User: The target is a DUF465 domain-containing protein from a Deltaproteobacteria bacterium.

Target sequence: MSNWYNWEKELMERLAKEDEHFAELVKGHQALEEQLSRLSSQPYLRSEEEAEMRRLKREKLKLRDQIEEILRIRKNVVLPT

Starting nanobody, numbered sequentially along the chain: QVQLVESGGGLVQAGGSLRLSCGASGTIDVILSMGWYRQASGKQRELVASIDLVGNPNYADSVKGRFTISRDNAKNTVYLQMNSLKPEDTAVYYCKAPIFSEGIAQSYWGQGTQVTVSS

Modelled complex:
Amino acid sequence: MSNWYNWEKELMERLAKEDEHFAELVKGHQALEEQLSRLSSQPYLRSEEEAEMRRLKREKLKLRDQIEEILRIRKNVVLPT
Amino acid sequence: QVQLVESGGGLVQAGGSLRLSCGASGTIDVILSMGWYRQASGKQRELVASIDLVGNPNYADSVKGRFTISRDNAKNTVYLQMNSLKPEDTAVYYCKAPIFSEGIAQSYWGQGTQVTVSS
Repeated sequence: MSNWYNWEKELMERLAKEDEHFAELVKGHQALEEQLSRLSSQPYLRSEEEAEMRRLKREKLKLRDQIEEILRIRKNVVLPT
Repeated sequence: QVQLVESGGGLVQAGGSLRLSCGASGTIDVILSMGWYRQASGKQRELVASIDLVGNPNYADSVKGRFTISRDNAKNTVYLQMNSLKPEDTAVYYCKAPIFSEGIAQSYWGQGTQVTVSS
């Protein structure tokens, strides 16, 4: 489950309207979270499903890091204080 | 750099089938989604089908039930199986993928492949 503060969610929503590429990052991160949640809720995983779960976790981390970096850079441009 | 290369287009009679492929190569960290667009002569480019990074497909209404999109993550390849083809499906088909590479997410397009459906 994604762990974003409200101000981050608001910034993500604004940036996704402005930037198609950022919207795809956020959409991709959410899709990964949902699939990981489905896999992790199962009592038994086949070895292929375990490998897929590890791959998805790595991809989710990559997307999360990029989203956070964009939020850090864009915070002062989009939401001036 | 990243490249998308389409293949599988051609001439086919109405009611026939074709399978398009699109392979992504280059420095790729994550392919966020992959999709097919088409542009008939004199018309705007339109979405045909897309598939997200976990395999959820989306289809234009005009192709539902006839076309199937699938994705092979190990090969960074997307396929479009086109069945029950109609003359209205005649167009140049383009592969598109928003790809995260070297810290940047960008959309990439292939060069297009012609599909011609004769009546």

All structures and binding effects discussed here come from computation, with nothing measured.

What does L32F/A105E do to the nanobody?

Advisor: It is predicted to impair binding, so the starting design remains the baseline. Binder Leu32 in CDR1 rests against target Glu24, Leu25 and Leu63, and Ala105 in CDR3 against Leu25. The variant has no reliable pose, but a larger ring or a charge may fit this largely nonpolar patch poorly.

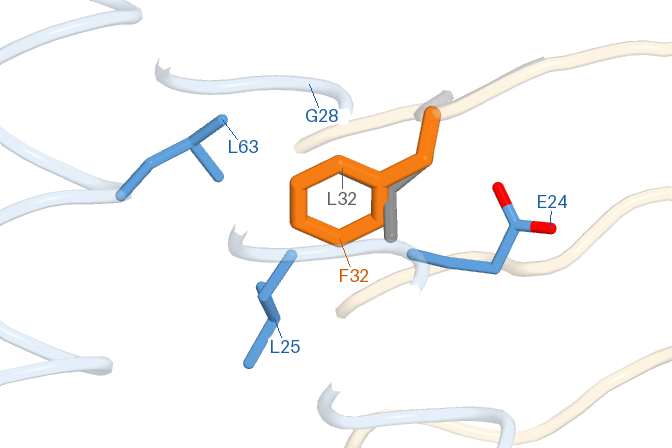
L32F laid onto the earlier pose near target Glu24, Leu25 and Leu63, with the old side chain gray, the new one orange and target residues blue. Throughout, dashed lines are the polar contacts of just the one model drawn; the discussion ignores those that don't recur across predictions.

User: And L53T/A105W?

Advisor: This variant is inferior by the score. Leu53 in CDR2 covers target Gly28 and Leu32. Threonine offers less hydrophobic surface, while tryptophan adds bulk beside target Leu25. With the pose uncertain, either could be responsible.

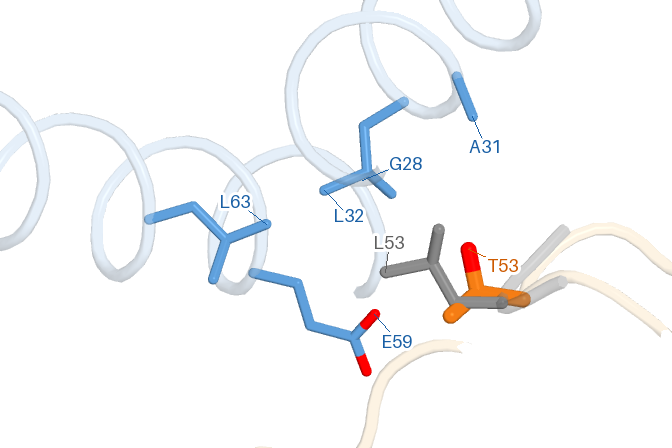
L53T overlaid on the earlier pose, near target Gly28, Ala31 and Leu32.

User: What about P98N/F100V in CDR3?

Advisor: Predicted binding is reduced. In the baseline, Pro98 lies against target Glu24 and Phe100 against Gln66. The mutations remove a ring that stiffens the loop and shrink an aromatic side chain, but no dependable pose shows which matters.

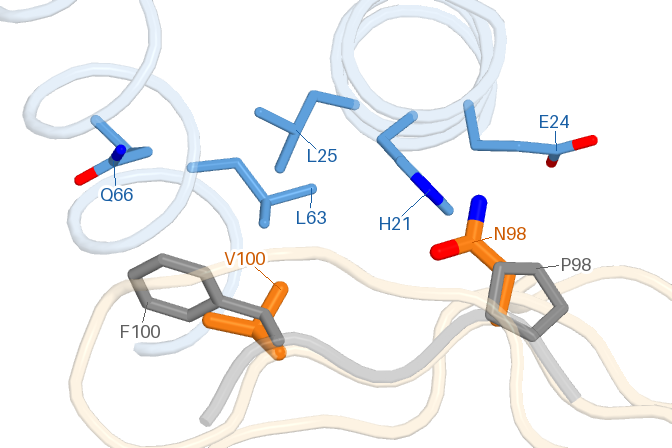
P98N/F100V on the earlier pose, with target Glu24 and Gln66.

User: How does D29S/A105G fare?

Advisor: It is a predicted gain and becomes the baseline. Asp29 in CDR1 only grazes target Lys62, whereas Ser29 contacts Glu59 and hydrogen-bonds to Arg55 through backbone. Gly105 trades alanine's contact with target Leu25 for backbone hydrogen bonds to His21 and Gln66. The pose shifts, moving binder Leu32 from target Glu24 and Leu25 to Gly28, and Leu53 from Gly28 to Ala31, while Asp52 approaches the like-charged Glu34. Removing an acid near Glu59 and letting the CDR3 backbone come closer may both help.

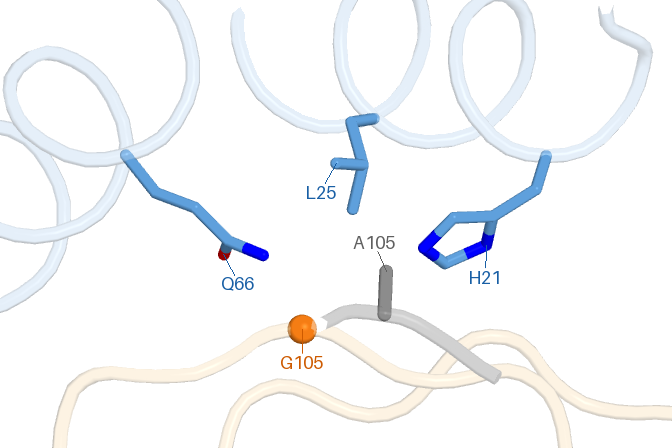
A105G with target His21, Leu25 and Gln66.

User: What happens with V54Y/P57T in CDR2?

Advisor: A large loss is predicted, with no trustworthy pose. Baseline Val54 sits against target Glu34, Gln35 and Arg38, with a backbone hydrogen bond to Arg38. Tyrosine may be too large there. Pro57 has no lasting target contact, though replacing it could alter the loop.

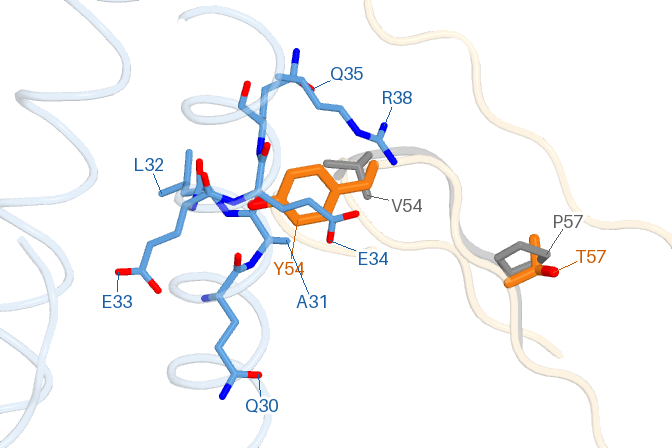
V54Y/P57T placed on the earlier pose, near target Glu34, Gln35 and Arg38.

User: And I104V/G105H?

Advisor: It is far inferior by the score. At CDR3 position 104, either residue only brushes target Gln66. His105 leans on target His21 but lacks glycine's two backbone hydrogen bonds, and the nanobody docks differently, perhaps because that anchoring is gone.

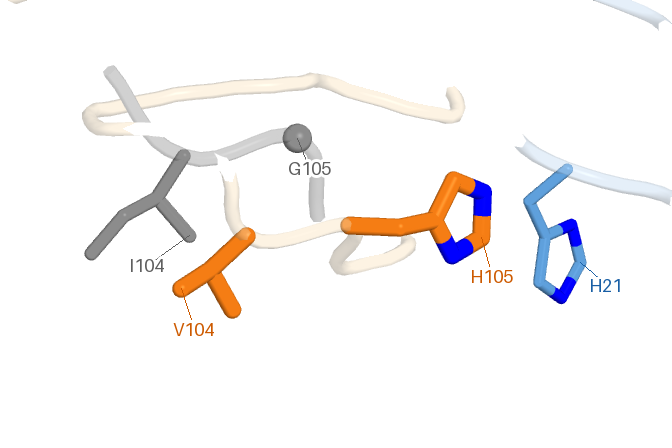
I104V/G105H by target His21, with the old binder laid onto the new pose.

User: What does N56D/K96D do?

Advisor: It is expected to be a much weaker binder. Lys96, at the base of CDR3, forms salt bridges with target Glu20 and Glu24, while Asn56 in CDR2 just reaches Glu34 and Arg38. The new pose is unresolved, but aspartate at 96 would plausibly turn attraction into repulsion.

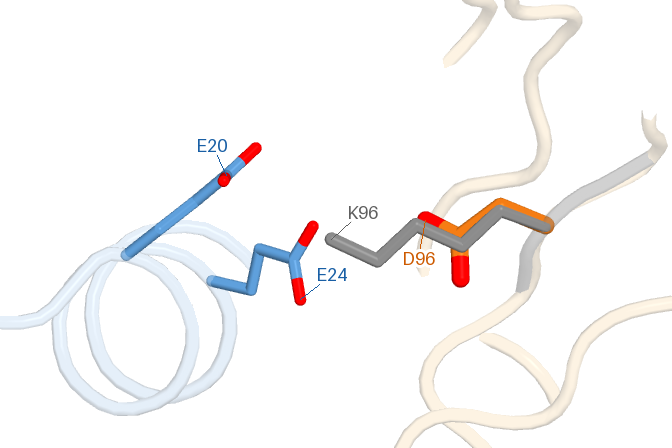
K96D overlaid on the earlier pose, with target Glu20 and Glu24.

User: What about V54Y alone?

Advisor: Predicted binding is sharply reduced, and the pose is uncertain. This mutation therefore suffices for a loss without P57T. Compact valine probably fits against target Glu34, Gln35 and Arg38 in a way the long aromatic side chain cannot.

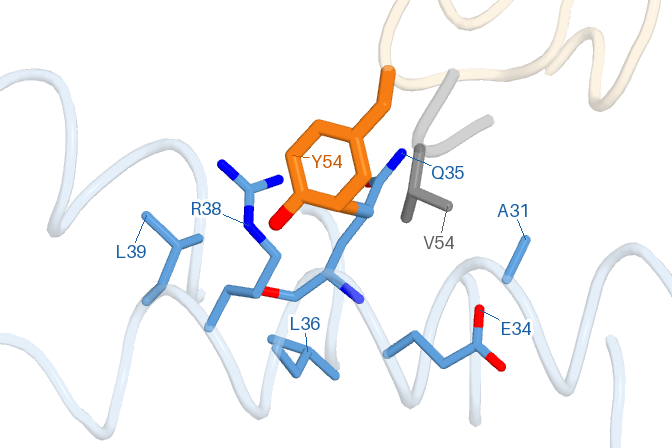
V54Y near target Glu34, Gln35 and Arg38.

User: And K96R?

Advisor: Predicted binding is essentially unchanged, so Lys96 stays. Arginine keeps the salt bridge to target Glu24 and lies against it, but loses Glu20. Elsewhere, binder Leu32 regains target Leu25, Ser107 hydrogen-bonds to His21, and Val54 loses its packing on Arg38. Either positive residue seems to serve.

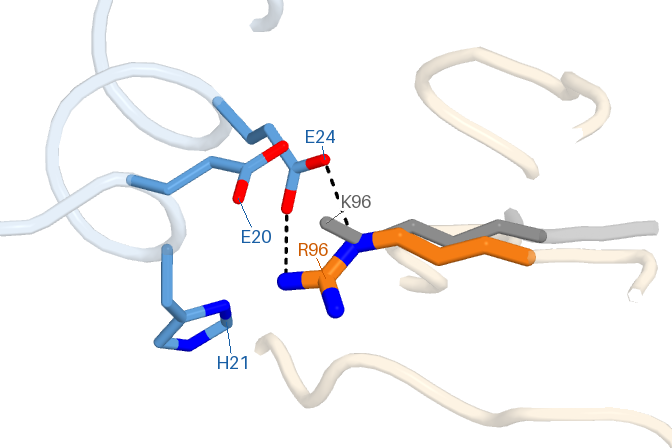
K96R with target Glu20, His21 and Glu24.

User: How does F100L compare?

Advisor: It is predicted to improve binding and is carried forward. Phe100 now contacts target Glu59, Lys62 and Leu63, and leucine keeps Glu59 and Leu63. Binder Leu32 gains contact with the target's own Leu32, although Gly105 loses its bond to His21. The smaller hydrophobic side chain may let neighboring residues settle better against the helices.

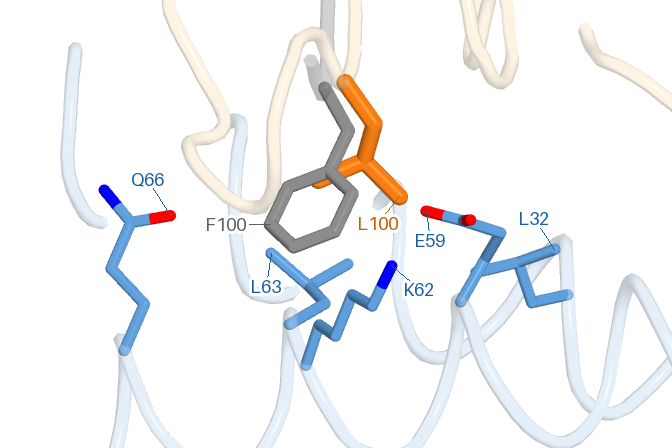
F100L with target Glu59, Lys62 and Leu63.

User: What about K96R/G103V?

Advisor: The variant is far inferior by the score and has no reliable pose. Baseline Lys96 pairs with target Glu20 and Glu24, while Gly103 in CDR3 skims Lys62 and Gln66. Since K96R alone is neutral on the previous baseline, valine is the likelier cause, perhaps by restricting the loop's backbone.

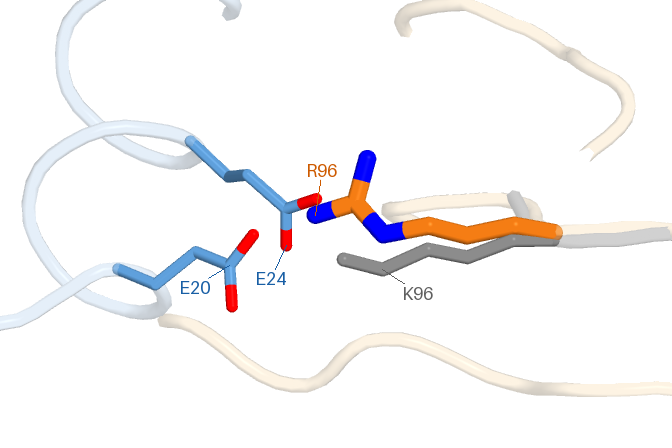
K96R set on the earlier pose, with target Glu20 and Glu24.

User: And V30L/L53V?

Advisor: It is predicted to impair binding severely. Leu30 in CDR1 keeps valine's contact with target Glu59 and adds Leu32. Val53 keeps target Ala31 and Leu32 but no longer reaches Gln35. Binder Ser29, Leu32 and Val54 also lose contacts, despite new hydrogen bonds from Tyr37 to target Glu20 and Gly105 to His21. Moving bulk between the loops may upset their shared fit.

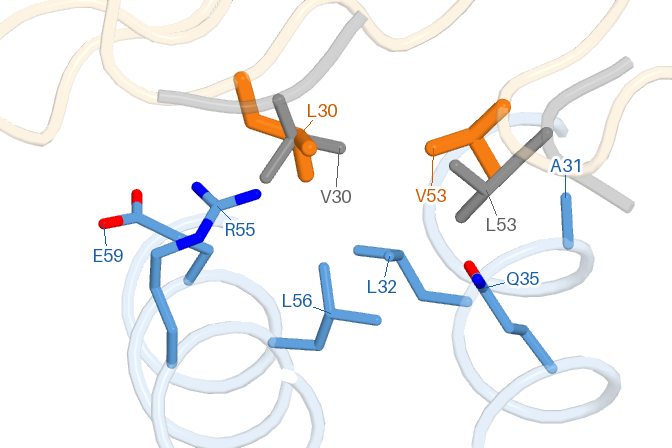
V30L/L53V with target Ala31, Leu32, Gln35 and Glu59.

User: What does P98F/I104L do?

Advisor: It is superior by the score and becomes the baseline. Pro98 touches only target Glu24, whereas Phe98 spreads across His21, Glu24 and Leu25. Leu104 settles against Gln66, which isoleucine hardly reaches. Gly105 recovers its bond to target His21, while Ser107 loses one to Glu24. Broader packing probably helps, though the two mutations' shares cannot be separated.

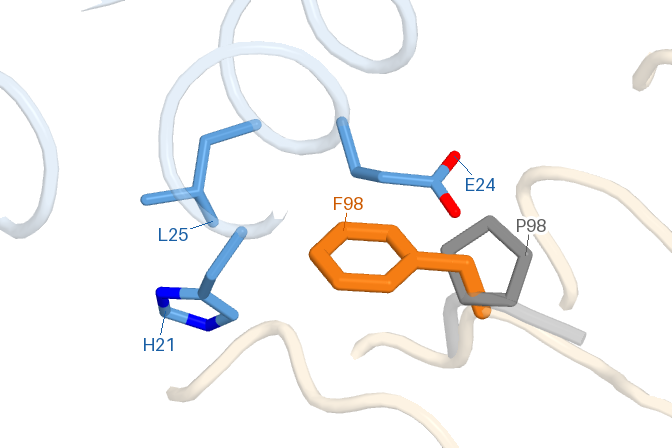
P98F with target His21, Glu24 and Leu25.

User: How about L100N/G105F?

Advisor: Predicted binding is about the same, and the baseline stands. Asn100 hydrogen-bonds to target Glu59 where leucine packs. Phe105 exchanges glycine's backbone bonds for contact with target Leu25, Lys62, Leu63 and Gln66. Asn56 and Gly103 gain hydrogen bonds, while Ser29 and Leu104 lose packing. Position 105 can evidently hold a large ring in this pairing, with gains and losses apparently balancing.

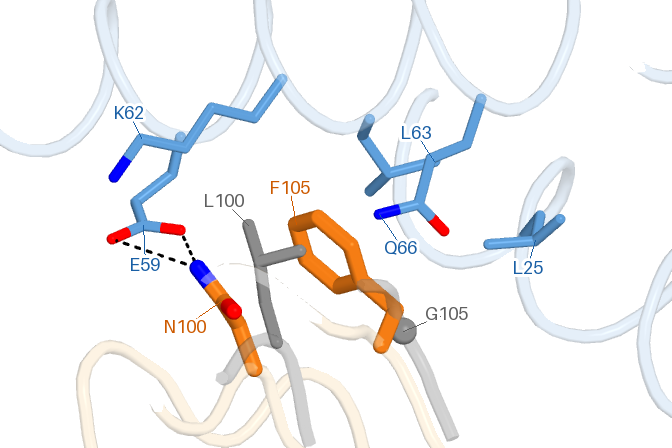
L100N/G105F with target Leu25, Glu59, Lys62, Leu63 and Gln66.

User: And L100Y/G103R?

Advisor: This is a large predicted loss. Tyr100 leaves target Glu59 to lie against Lys62 and Leu63, hydrogen-bonding to their backbone and to Gln66. Arg103 presses on Lys62, which glycine only skims, bringing positive charges together. Binder Leu104 and Gly105 both lose their hold on Gln66, which may outweigh the new bonds.

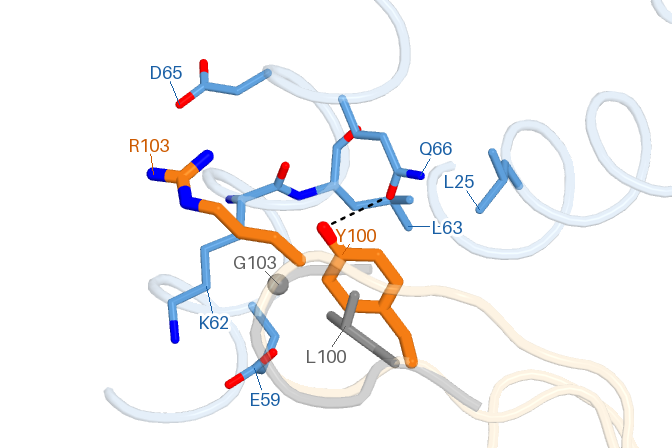
L100Y/G103R with target Glu59, Lys62, Leu63 and Gln66.

User: What about V54I/F98Y?

Advisor: It is expected to be a weaker binder. Ile54 keeps target Glu34 and Gln35 but loses the backbone bond to Arg38. Tyr98 retains only Glu24, giving up His21 and Leu25. The Lys96 salt bridge to Glu24 and the Gly105 bond to His21 also disappear. Both sites may be too closely fitted for even small additions.

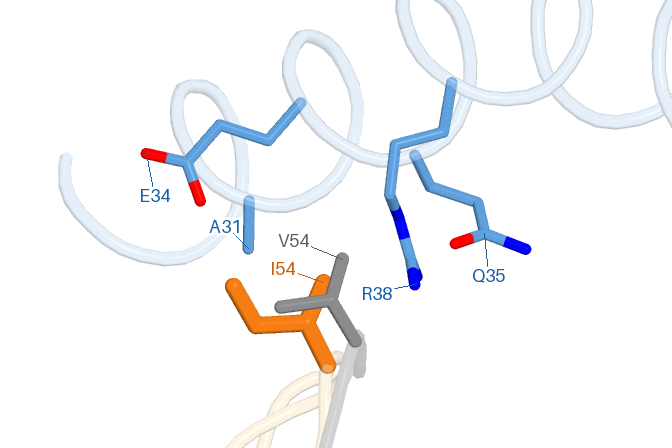
V54I with target Glu34, Gln35 and Arg38.

User: How does L53S/L104Y fare?

Advisor: Predicted binding is reduced. Ser53 hydrogen-bonds to target Gln35 but gives up leucine's packing on Ala31, Leu32 and Gln35. Tyr104 contacts Gln66 as leucine does. Lost hydrophobic cover is the likelier cause, even though binder Asp52 no longer sits close to target Glu34.

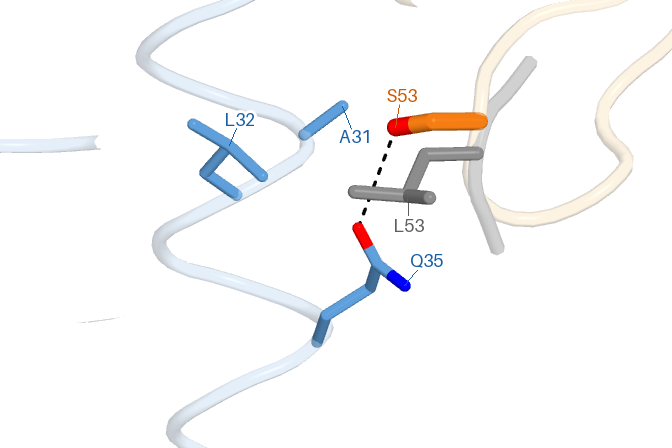
L53S with target Ala31, Leu32 and Gln35.

User: And V54Y on the current baseline?

Advisor: It is far inferior by the score. Tyr54 rests on target Arg38 but loses valine's backbone bond to it and the packing on Glu34 and Gln35. Gly105 also loses its bond to His21. The ring seems unable to sit where valine does.

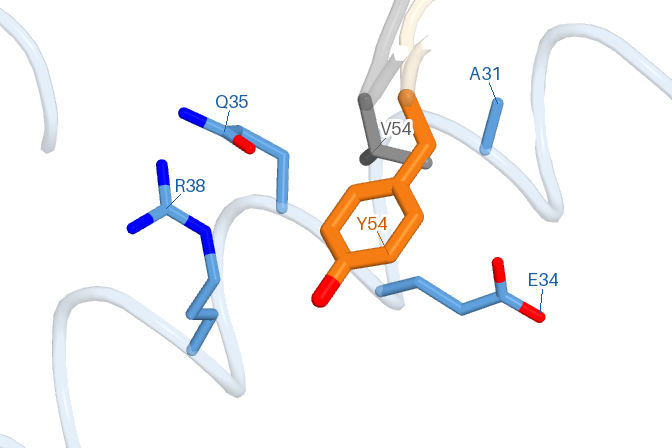
V54Y beside target Ala31, Glu34, Gln35 and Arg38.

User: What does L53A/G105R do?

Advisor: It is predicted to impair binding greatly, and no dependable pose emerges. Alanine would cover much less of target Ala31, Leu32 and Gln35 than leucine. Arginine may disturb the backbone bonds from position 105 to His21 and Gln66, but neither mutation can be singled out.

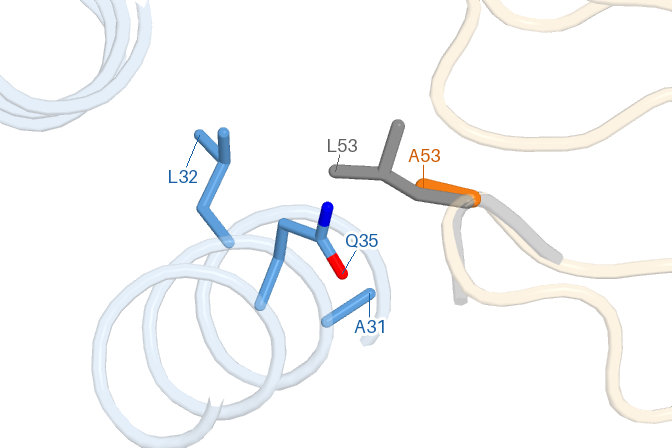
L53A overlaid on the earlier pose, with target Ala31, Leu32 and Gln35.

User: Which design comes out best overall?

Advisor: The one carrying D29S/P98F/F100L/I104L/A105G. It is far superior to the start by the score, with a confidently modelled interface.

Its sequence is: QVQLVESGGGLVQAGGSLRLSCGASGTISVILSMGWYRQASGKQRELVASIDLVGNPNYADSVKGRFTISRDNAKNTVYLQMNSLKPEDTAVYYCKAFILSEGLGQSYWGQGTQVTVSS

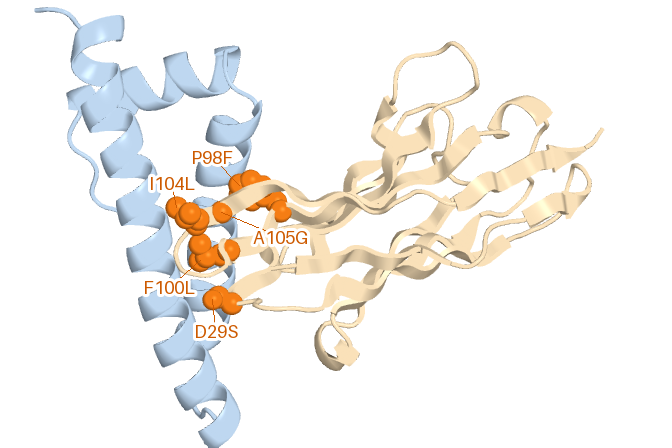
The final complex, with the target pale blue, the binder pale orange and side chains that differ from the start as orange spheres.

User: What does this target want from a binder?

Advisor: The predictions favor closely fitted hydrophobic side chains across its helices. Binder Val30, Leu32 and Leu53 converge on target Leu32, and compact Val54 meets Glu34 and Gln35 while bonding through backbone to Arg38. In CDR3, Phe98 covers target His21, Glu24 and Leu25, Leu100 meets Glu59, and Leu104 meets Gln66.

Around that packing, they favor a positive residue at 96 facing target Glu24, a small neutral serine at 29 near Arg55 and Glu59, and glycine at 105 for backbone bonds to His21 and Gln66, although phenylalanine there does about as well when paired with Asn100.

The clearest thing to avoid is tyrosine at 54. Shrinking Leu53, replacing Gly103 and putting an acid at 96 also accompany predicted losses, though always alongside another mutation. Extra hydrogen bonds do not guarantee a predicted gain when existing contacts are lost to make them.